# Substitutions in a minibinder against a bacterial carrier domain

The binder covers a largely helical face of its target, a bacterial carrier domain-containing protein. Methionine, valine and phenylalanine side chains give this surface a hydrophobic patch, accompanied by serines, threonines and several acidic residues, and the neighbouring loops complete the site. The binder is a 90-residue miniprotein that lays its first and third helices against this face.

Target sequence: MNIDAFVLQFVQIFGEEQNNQALINASEDTRLFGEHLDSMGIVFLVTDLESQIFEEFGLDITLADERAMSQKTSPFRSVKTLASYVEILITESKAGK

Starting binder sequence: SIEEEKAILRKLFRGLLKQAKKVYRMMKAGDLPRDKLNAILSEAKALYADFQSHPFQVVNSDDENARELHRTVKELAELFISMVEEALAQ

Folding the sequences together gives this model.
């Protein structure tokens, strides 16, 4: 499965569930945290994404932790940065097992 | 110190995150039992009270990440408590 496509499709479906037009029409460059989602919106998005990653890949990874909040640039700023972060965590999960 | 305040903020964030994840999972399951919502609200209010009790100096610091962390913890606590209170009022 292509991670970029998986995350983009997920963001669009999440947007449909939340009735959020910016996310429904999302592309890789679509901004998330700070533009179209507040802190509670990001928490909901990553909680749902963690569940979808478990269903799709069988991996139990954590997206929302202090790394995301203590970084100068949040990985949740855009669809592209989110997809890159997911790929890093999936790679770490497979390497660390 | 600034680093001590950041550690406090990270701990409060993790506590709020835990409560918010519980509510979201309950919402997705289509069941929001009032006893669980009341417990979650009580814990979220305790975390917010702890946050309000600290005279965080990071709000005036040059550390943009620390200011953003403070803003995020405050925003999450206030939005989440309001959402749970609204759900309990229904």
């Amino acid at each position: 499965m292509n991670i970029d496509a998986f995350v983009l499709q997920f963001v669009q479906i999440f947007g449909e569930e939340q009735n959020n037009q910016a996310l429904i029409n999302a592309s890789e460059d679509t901004r998330l945290f700070g533009e179209h989602l507040d802190s509670m919106g990001i928490v909901f998005l990553v909680t749902d994404l963690e569940s979808q990653i478990f269903e799709e890949f069988g991996l139990d990874i954590t997206l929302a932790d202090e790394r995301a909040m203590s970084q100068k640039t949040s990985p949740f700023r855009s669809v592209k940065t989110l997809a890159s972060y997911v790929e890093i965590l999936i790679t770490e999960s497979k390497a660390g097992k | 110190s600034i680093e001590e305040e950041k550690a406090i903020l990270r701990k409060l964030f993790r506590g709020l995150l835990k409560q918010a994840k519980k509510v979201y999972r309950m919402m997705k399951a289509g069941d929001l039992p009032r006893d669980k919502l009341n417990a979650i609200l009580s814990e979220a209010k305790a975390l917010y009270a702890d946050f309000q009790s600290h005279p965080f100096q990071v709000v005036n610091s040059d550390d943009e990440n620390a200011r953003e962390l403070h803003r995020t913890v405050k925003e999450l606590a206030e939005l989440f408590i309001s959402m749970v209170e609204e759900a309990l009022a229904q």

All structures and outcomes here are computed rather than measured, with changes in binding judged by how a structure prediction model scores the interface.

At the start, helix 1 of the binder places Phe13 on target Met69, Leu17 on target Val43 and Ala64, and several basic side chains opposite target glutamates. On helix 3, binder Glu75, Leu76, Leu79, Phe80 and Met83 gather around target Asp38, Ser39 and Met40. Each trial makes one substitution in the reference, meaning the best design so far, and is compared with it.

## Trial 1: E75T

E75T, on helix 3, scores far below the reference. Binder Glu75 hydrogen-bonds to both the backbone and the side chain of target Ser39. Threonine is shorter and uncharged, and probably cannot reproduce that pair of bonds. The variant cannot be placed reliably on the target, so its own contacts are unknown. Glu75 stays.

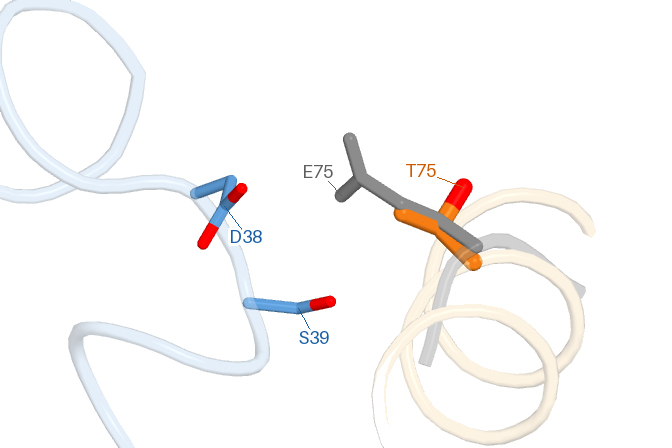
E75T laid onto the earlier design's pose, with the old side chain in gray, the new one in orange, and target Asp38 and Ser39 in blue. In every panel, a dashed line is a polar contact in that particular model; some don't hold up in repeat predictions, and the text doesn't count them.

## Trial 2: N65L

With N65L, also on helix 3, the score is essentially unchanged. Binder Asn65 rests against Lys72 in a target loop, whereas leucine only grazes target Ser70 and Thr73. These polar neighbours seem to offer a hydrophobic side chain little to bury itself against, and the substitution is not kept.

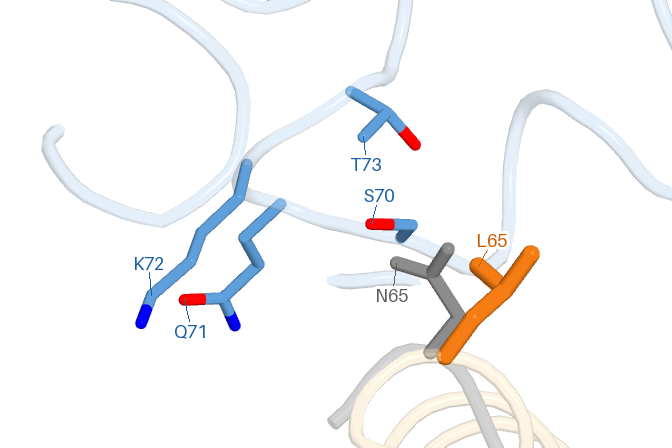
N65L beside target Ser70, Gln71, Lys72 and Thr73.

## Trial 3: L79Y

L79Y is inferior by the score. Binder Leu79, on helix 3, lies against target Asp38, while the tyrosine contacts target Met40 instead. Nearby, binder Glu75 loses a hydrogen bond to target Ser39, and binder Leu76 comes away from target Val43. The larger ring may unsettle the preceding helical turn, costing more than it adds. Leucine is retained.

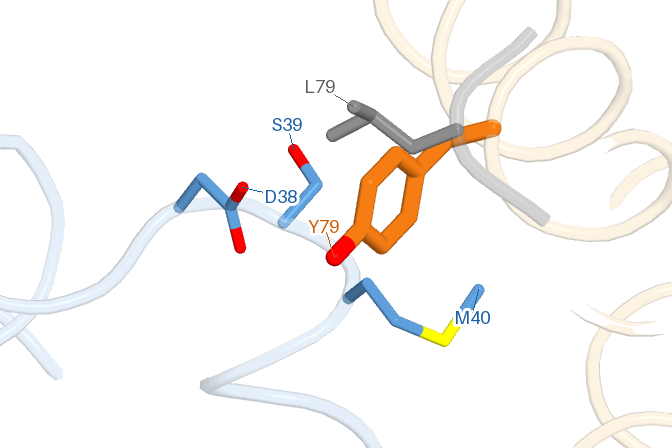
L79Y with target Asp38, Ser39 and Met40.

## Trial 4: R25H

On helix 1, R25H scores about level with the reference. Binder Arg25 leans on target Thr47, and histidine makes only glancing contact with that residue and target Ser51. Elsewhere, binder Glu75 adds packing against target Ser39. The arginine's contact appears to count for little in this design, and the reference is unchanged.

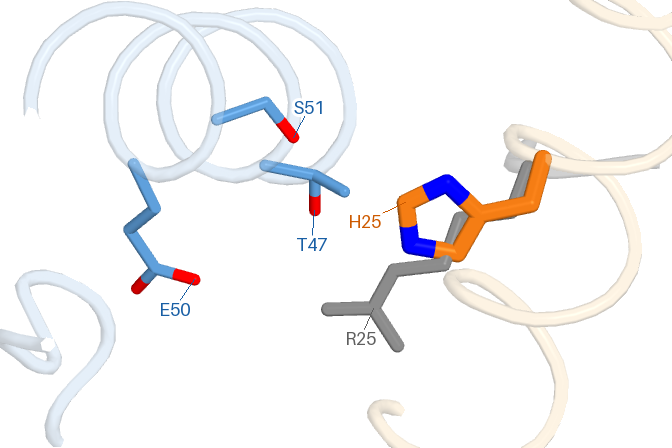
R25H near target Thr47, Glu50 and Ser51.

## Trial 5: F80Y

F80Y drops the design far below the reference. Binder Phe80, on helix 3, sits against target Met40, a favourable pairing of an aromatic ring with a sulfur-bearing side chain. Tyrosine adds only a hydroxyl, which may lack room or a hydrogen-bonding partner here. No dependable bound arrangement emerges for the variant, so that explanation is tentative. Phe80 remains.

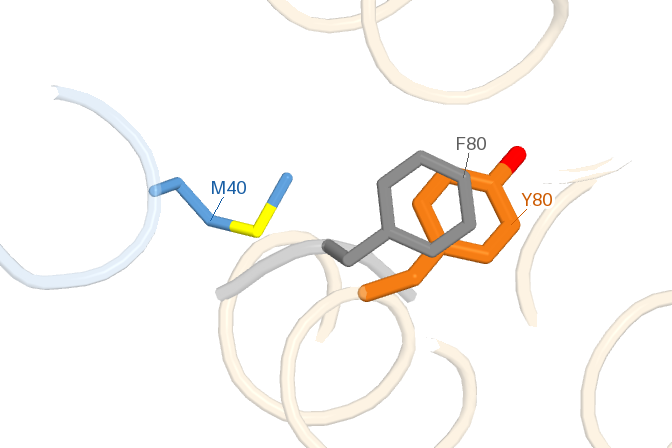
F80Y next to target Met40.

## Trial 6: T72F

T72F, on helix 3, scores above the reference. Binder Thr72 touches only target Met69, while phenylalanine keeps that contact and also reaches target Phe33, Ser39, Ile42 and Val43. Further contacts appear: binder Phe13 meets target Asp65, binder Leu69 meets target Met69, and binder Arg71 meets target Phe33.

The ring probably fills a mostly hydrophobic hollow that threonine is too small to occupy, shielding it from water. T72F is carried forward in the new reference.

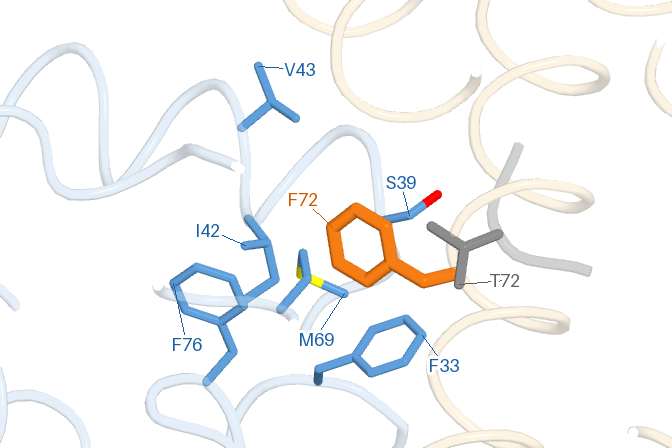
T72F among target Phe33, Ser39, Ile42, Val43, Met69 and Phe76.

## Trial 7: F72H

By the score, F72H is inferior to the new reference. Histidine still contacts target Phe33 and Met69 and hydrogen-bonds to the latter's backbone, but gives up target Ser39, Ile42 and Val43. Binder Leu69 and Arg71 lose the contacts they just acquired, and the backbone hydrogen bond from binder Leu76 to target Ser39 disappears. A smaller, polar ring apparently fills the hollow less well, so Phe72 is kept.

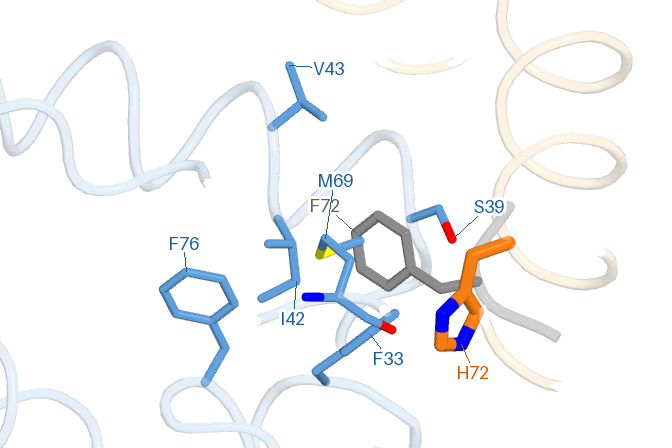
F72H with target Phe33, Ser39, Ile42, Val43, Met69 and Phe76.

## Trial 8: D50E

D50E makes no appreciable difference to the score. Binder position 50 is on helix 2, and neither aspartate nor glutamate has a consistent contact with the target. That fits a modest, charge-preserving change away from the interface. The reference keeps Asp50.

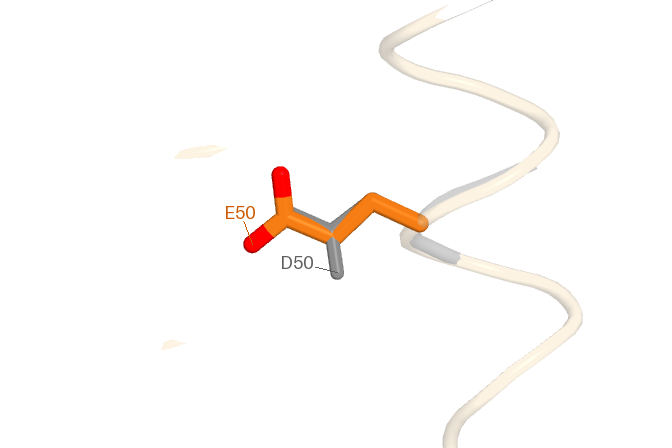
D50E on the binder, with no target residue close enough to be drawn.

## Trial 9: F72N

The F72N variant scores far below the reference. Asparagine hydrogen-bonds to the backbone of target Met69 but preserves none of the phenylalanine's packing. Binder Leu69, Arg71 and Leu76 suffer the same losses as with histidine. Because histidine retains some packing and fares less badly, filling the space seems to matter more than adding a hydrogen bond. Phe72 stays.

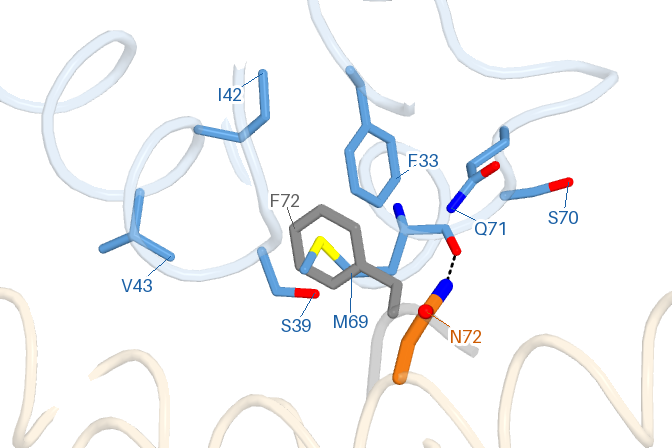
F72N with target Phe33, Ser39, Ile42, Val43 and the stretch from Met69 to Gln71.

## Trial 10: K21F

K21F, on helix 1, comes out below the reference. Binder Lys21 forms a salt bridge with target Glu50, which phenylalanine exchanges for contact with target Thr47. Binder Lys28 gains a salt bridge with target Glu17, but binder Phe13, Arg71 and Phe72 part from target Asp65, Phe33 and Ile42, respectively. This polar part of the surface likely suits a positive charge better than a ring, and lysine is retained.

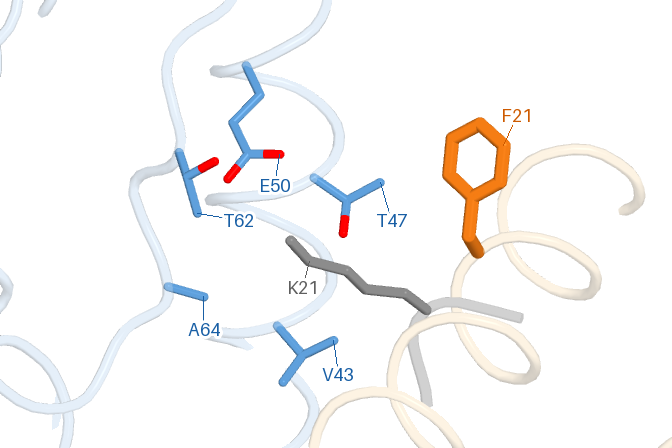
K21F near target Val43, Thr47, Glu50, Thr62 and Ala64.

## Trial 11: F13K

F13K is inferior by a wide margin on the score. Binder Phe13, on helix 1, lies against target Asp65 and Met69. With lysine there, the binder adopts a different pose, in which the new side chain merely brushes target Glu50. The ring probably helps hold helix 1 in register, a job poorly suited to a flexible, charged residue. Phe13 remains.

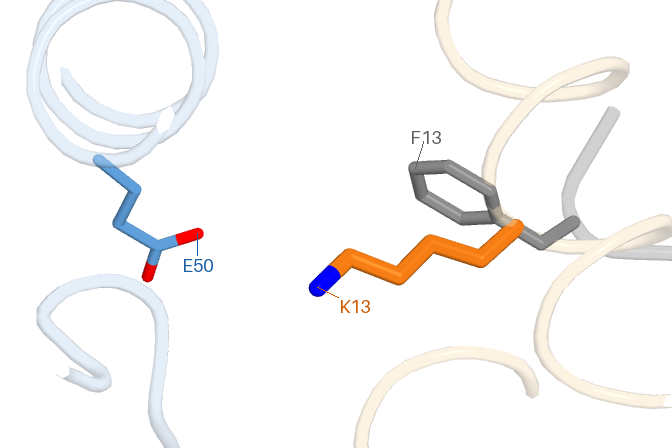
F13K with the old binder laid onto the new pose and target Glu50 drawn.

## Trial 12: L17F

L17F scores far above the reference. Binder Leu17, one turn along from Phe13, contacts target Val43 and Ala64, and phenylalanine extends this to target Ile42 and Val46. Binder Arg10 also settles against target Met69 and Ser70, hydrogen-bonding to the serine, although binder Phe72 loses touch with target Met69.

The likely benefit is fuller coverage of the hydrophobic patch, with rings from both binder helices now meeting target Ile42. The design carrying L17F and T72F becomes the reference.

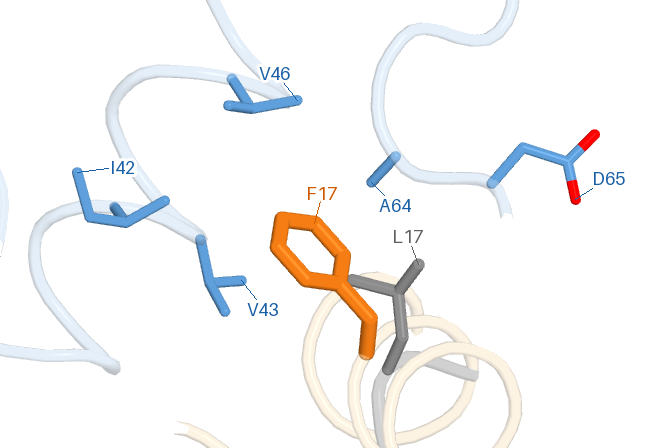
L17F among target Ile42, Val43, Val46, Ala64 and Asp65.

## Trial 13: F72Y

With F72Y, the score falls far below that of the reference. In this background binder Phe72 contacts target Phe33, Ser39 and Ile42. Tyrosine retains packing only with target Phe33 and makes a backbone hydrogen bond to target Ser39. Over on helix 1, binder Arg10 loses its contacts with target Glu66 and Ser70.

An aromatic ring alone seems insufficient. Threonine, histidine, asparagine and tyrosine all carry polar groups and all trail phenylalanine, which suggests a snug site that prefers a nonpolar occupant. Phe72 is kept.

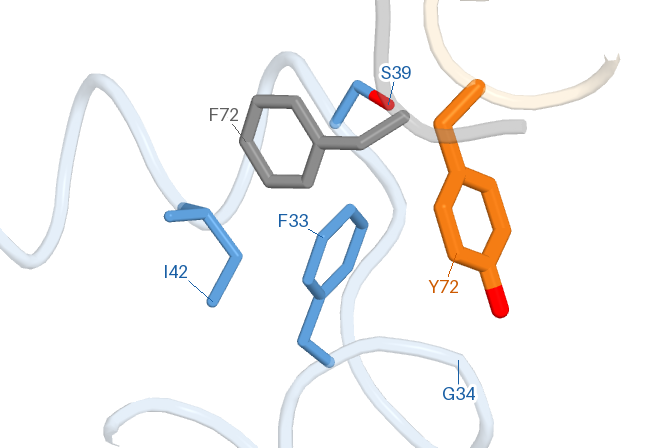
F72Y beside target Phe33, Gly34, Ser39 and Ile42.

## Trial 14: R25N

R25N leaves the score about where it was. In this reference binder Arg25 only skims target Thr47 and Glu50, and asparagine has a similarly faint contact with the threonine. As with histidine earlier, little appears to be at stake, and the substitution is not adopted.

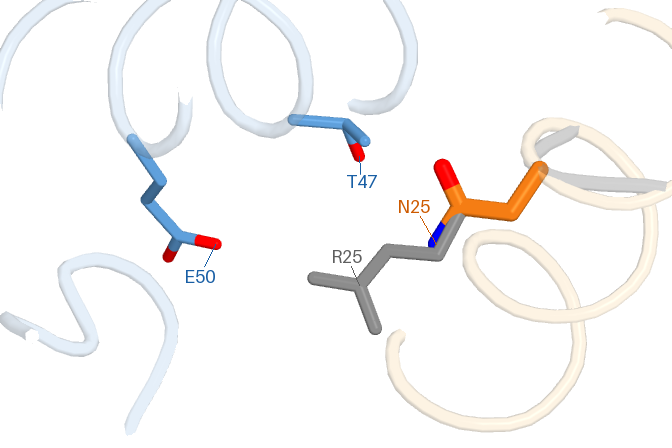
R25N with target Thr47 and Glu50.

## Trial 15: R14D

R14D, a charge reversal on helix 1, is superior by the score. Binder Arg14 forms a salt bridge with target Asp65 and rests on target Glu66. Aspartate loses the bridge and stays against the glutamate, bringing like charges together. Binder Arg25 gains a salt bridge with target Glu50, while binder Phe13 and Lys21 lose packing against target Phe76 and Thr47, respectively.

The local contacts do not explain the improvement, and the new salt bridge is only a possible contributor. R14D joins the reference.

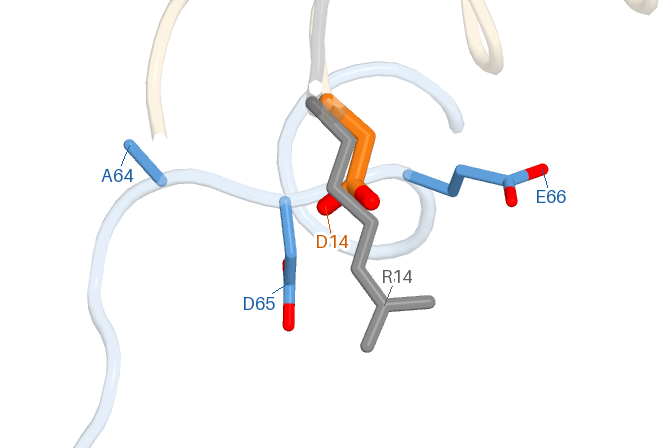
R14D opposite target Ala64, Asp65 and Glu66.

## Trial 16: N65D

N65D scores on a par with the reference. Binder Asn65 now hydrogen-bonds to target Arg77 and to the backbone of target Lys72. Aspartate replaces these bonds with a salt bridge to the same arginine, plausibly an even trade. Asn65 stays.

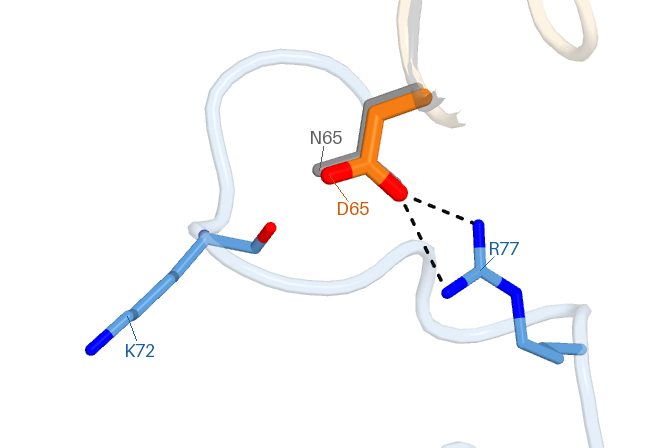
N65D near target Lys72 and Arg77.

## The design with R14D, L17F and T72F

The best design in the series combines R14D, L17F and T72F. It scores far above the starting design, and its interface is predicted with confidence.

Final binder sequence: SIEEEKAILRKLFDGLFKQAKKVYRMMKAGDLPRDKLNAILSEAKALYADFQSHPFQVVNSDDENARELHRFVKELAELFISMVEEALAQ

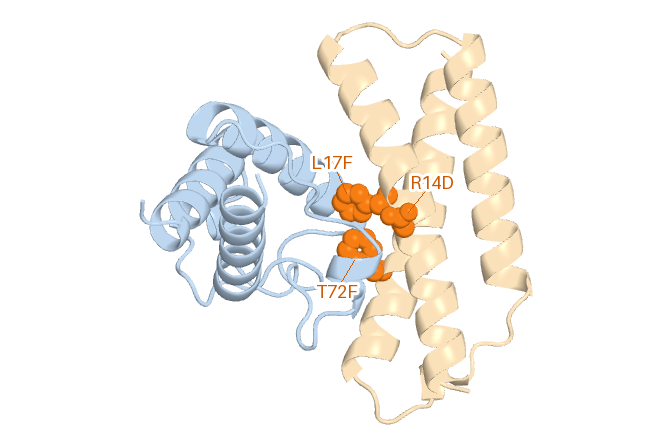
The whole final complex, with the target in pale blue, the binder in pale orange, and the side chains changed by R14D, L17F and T72F as orange spheres.

## What this target wants from a binder

The predictions favour large, nonpolar side chains over the target's hydrophobic patch. Binder Phe17 covers target Ile42, Val43, Val46 and Ala64, and binder Phe72 covers target Phe33, Ser39 and Ile42. Two further rings appear worth preserving: binder Phe13 against target Met69, and binder Phe80 against target Met40.

Around this core, the predictions favour glutamate at binder position 75, hydrogen-bonded to target Ser39, and lysine at binder position 21, paired with target Glu50. They also prefer aspartate to arginine at binder position 14, though the contacts give no clear reason. Binder positions 25, 50 and 65 tolerate the substitutions tried, without gaining from them.

The changes to avoid, all predicted to weaken binding, are polar residues at binder position 72, lysine at 13, threonine at 75, and the aromatic replacements tried at 21 and 79. Even tyrosine in place of phenylalanine carries a large computed penalty at binder positions 72 and 80. Added bulk is favoured where it reaches more of the target's hydrophobic surface while leaving the surrounding hydrogen bonds and salt bridges intact.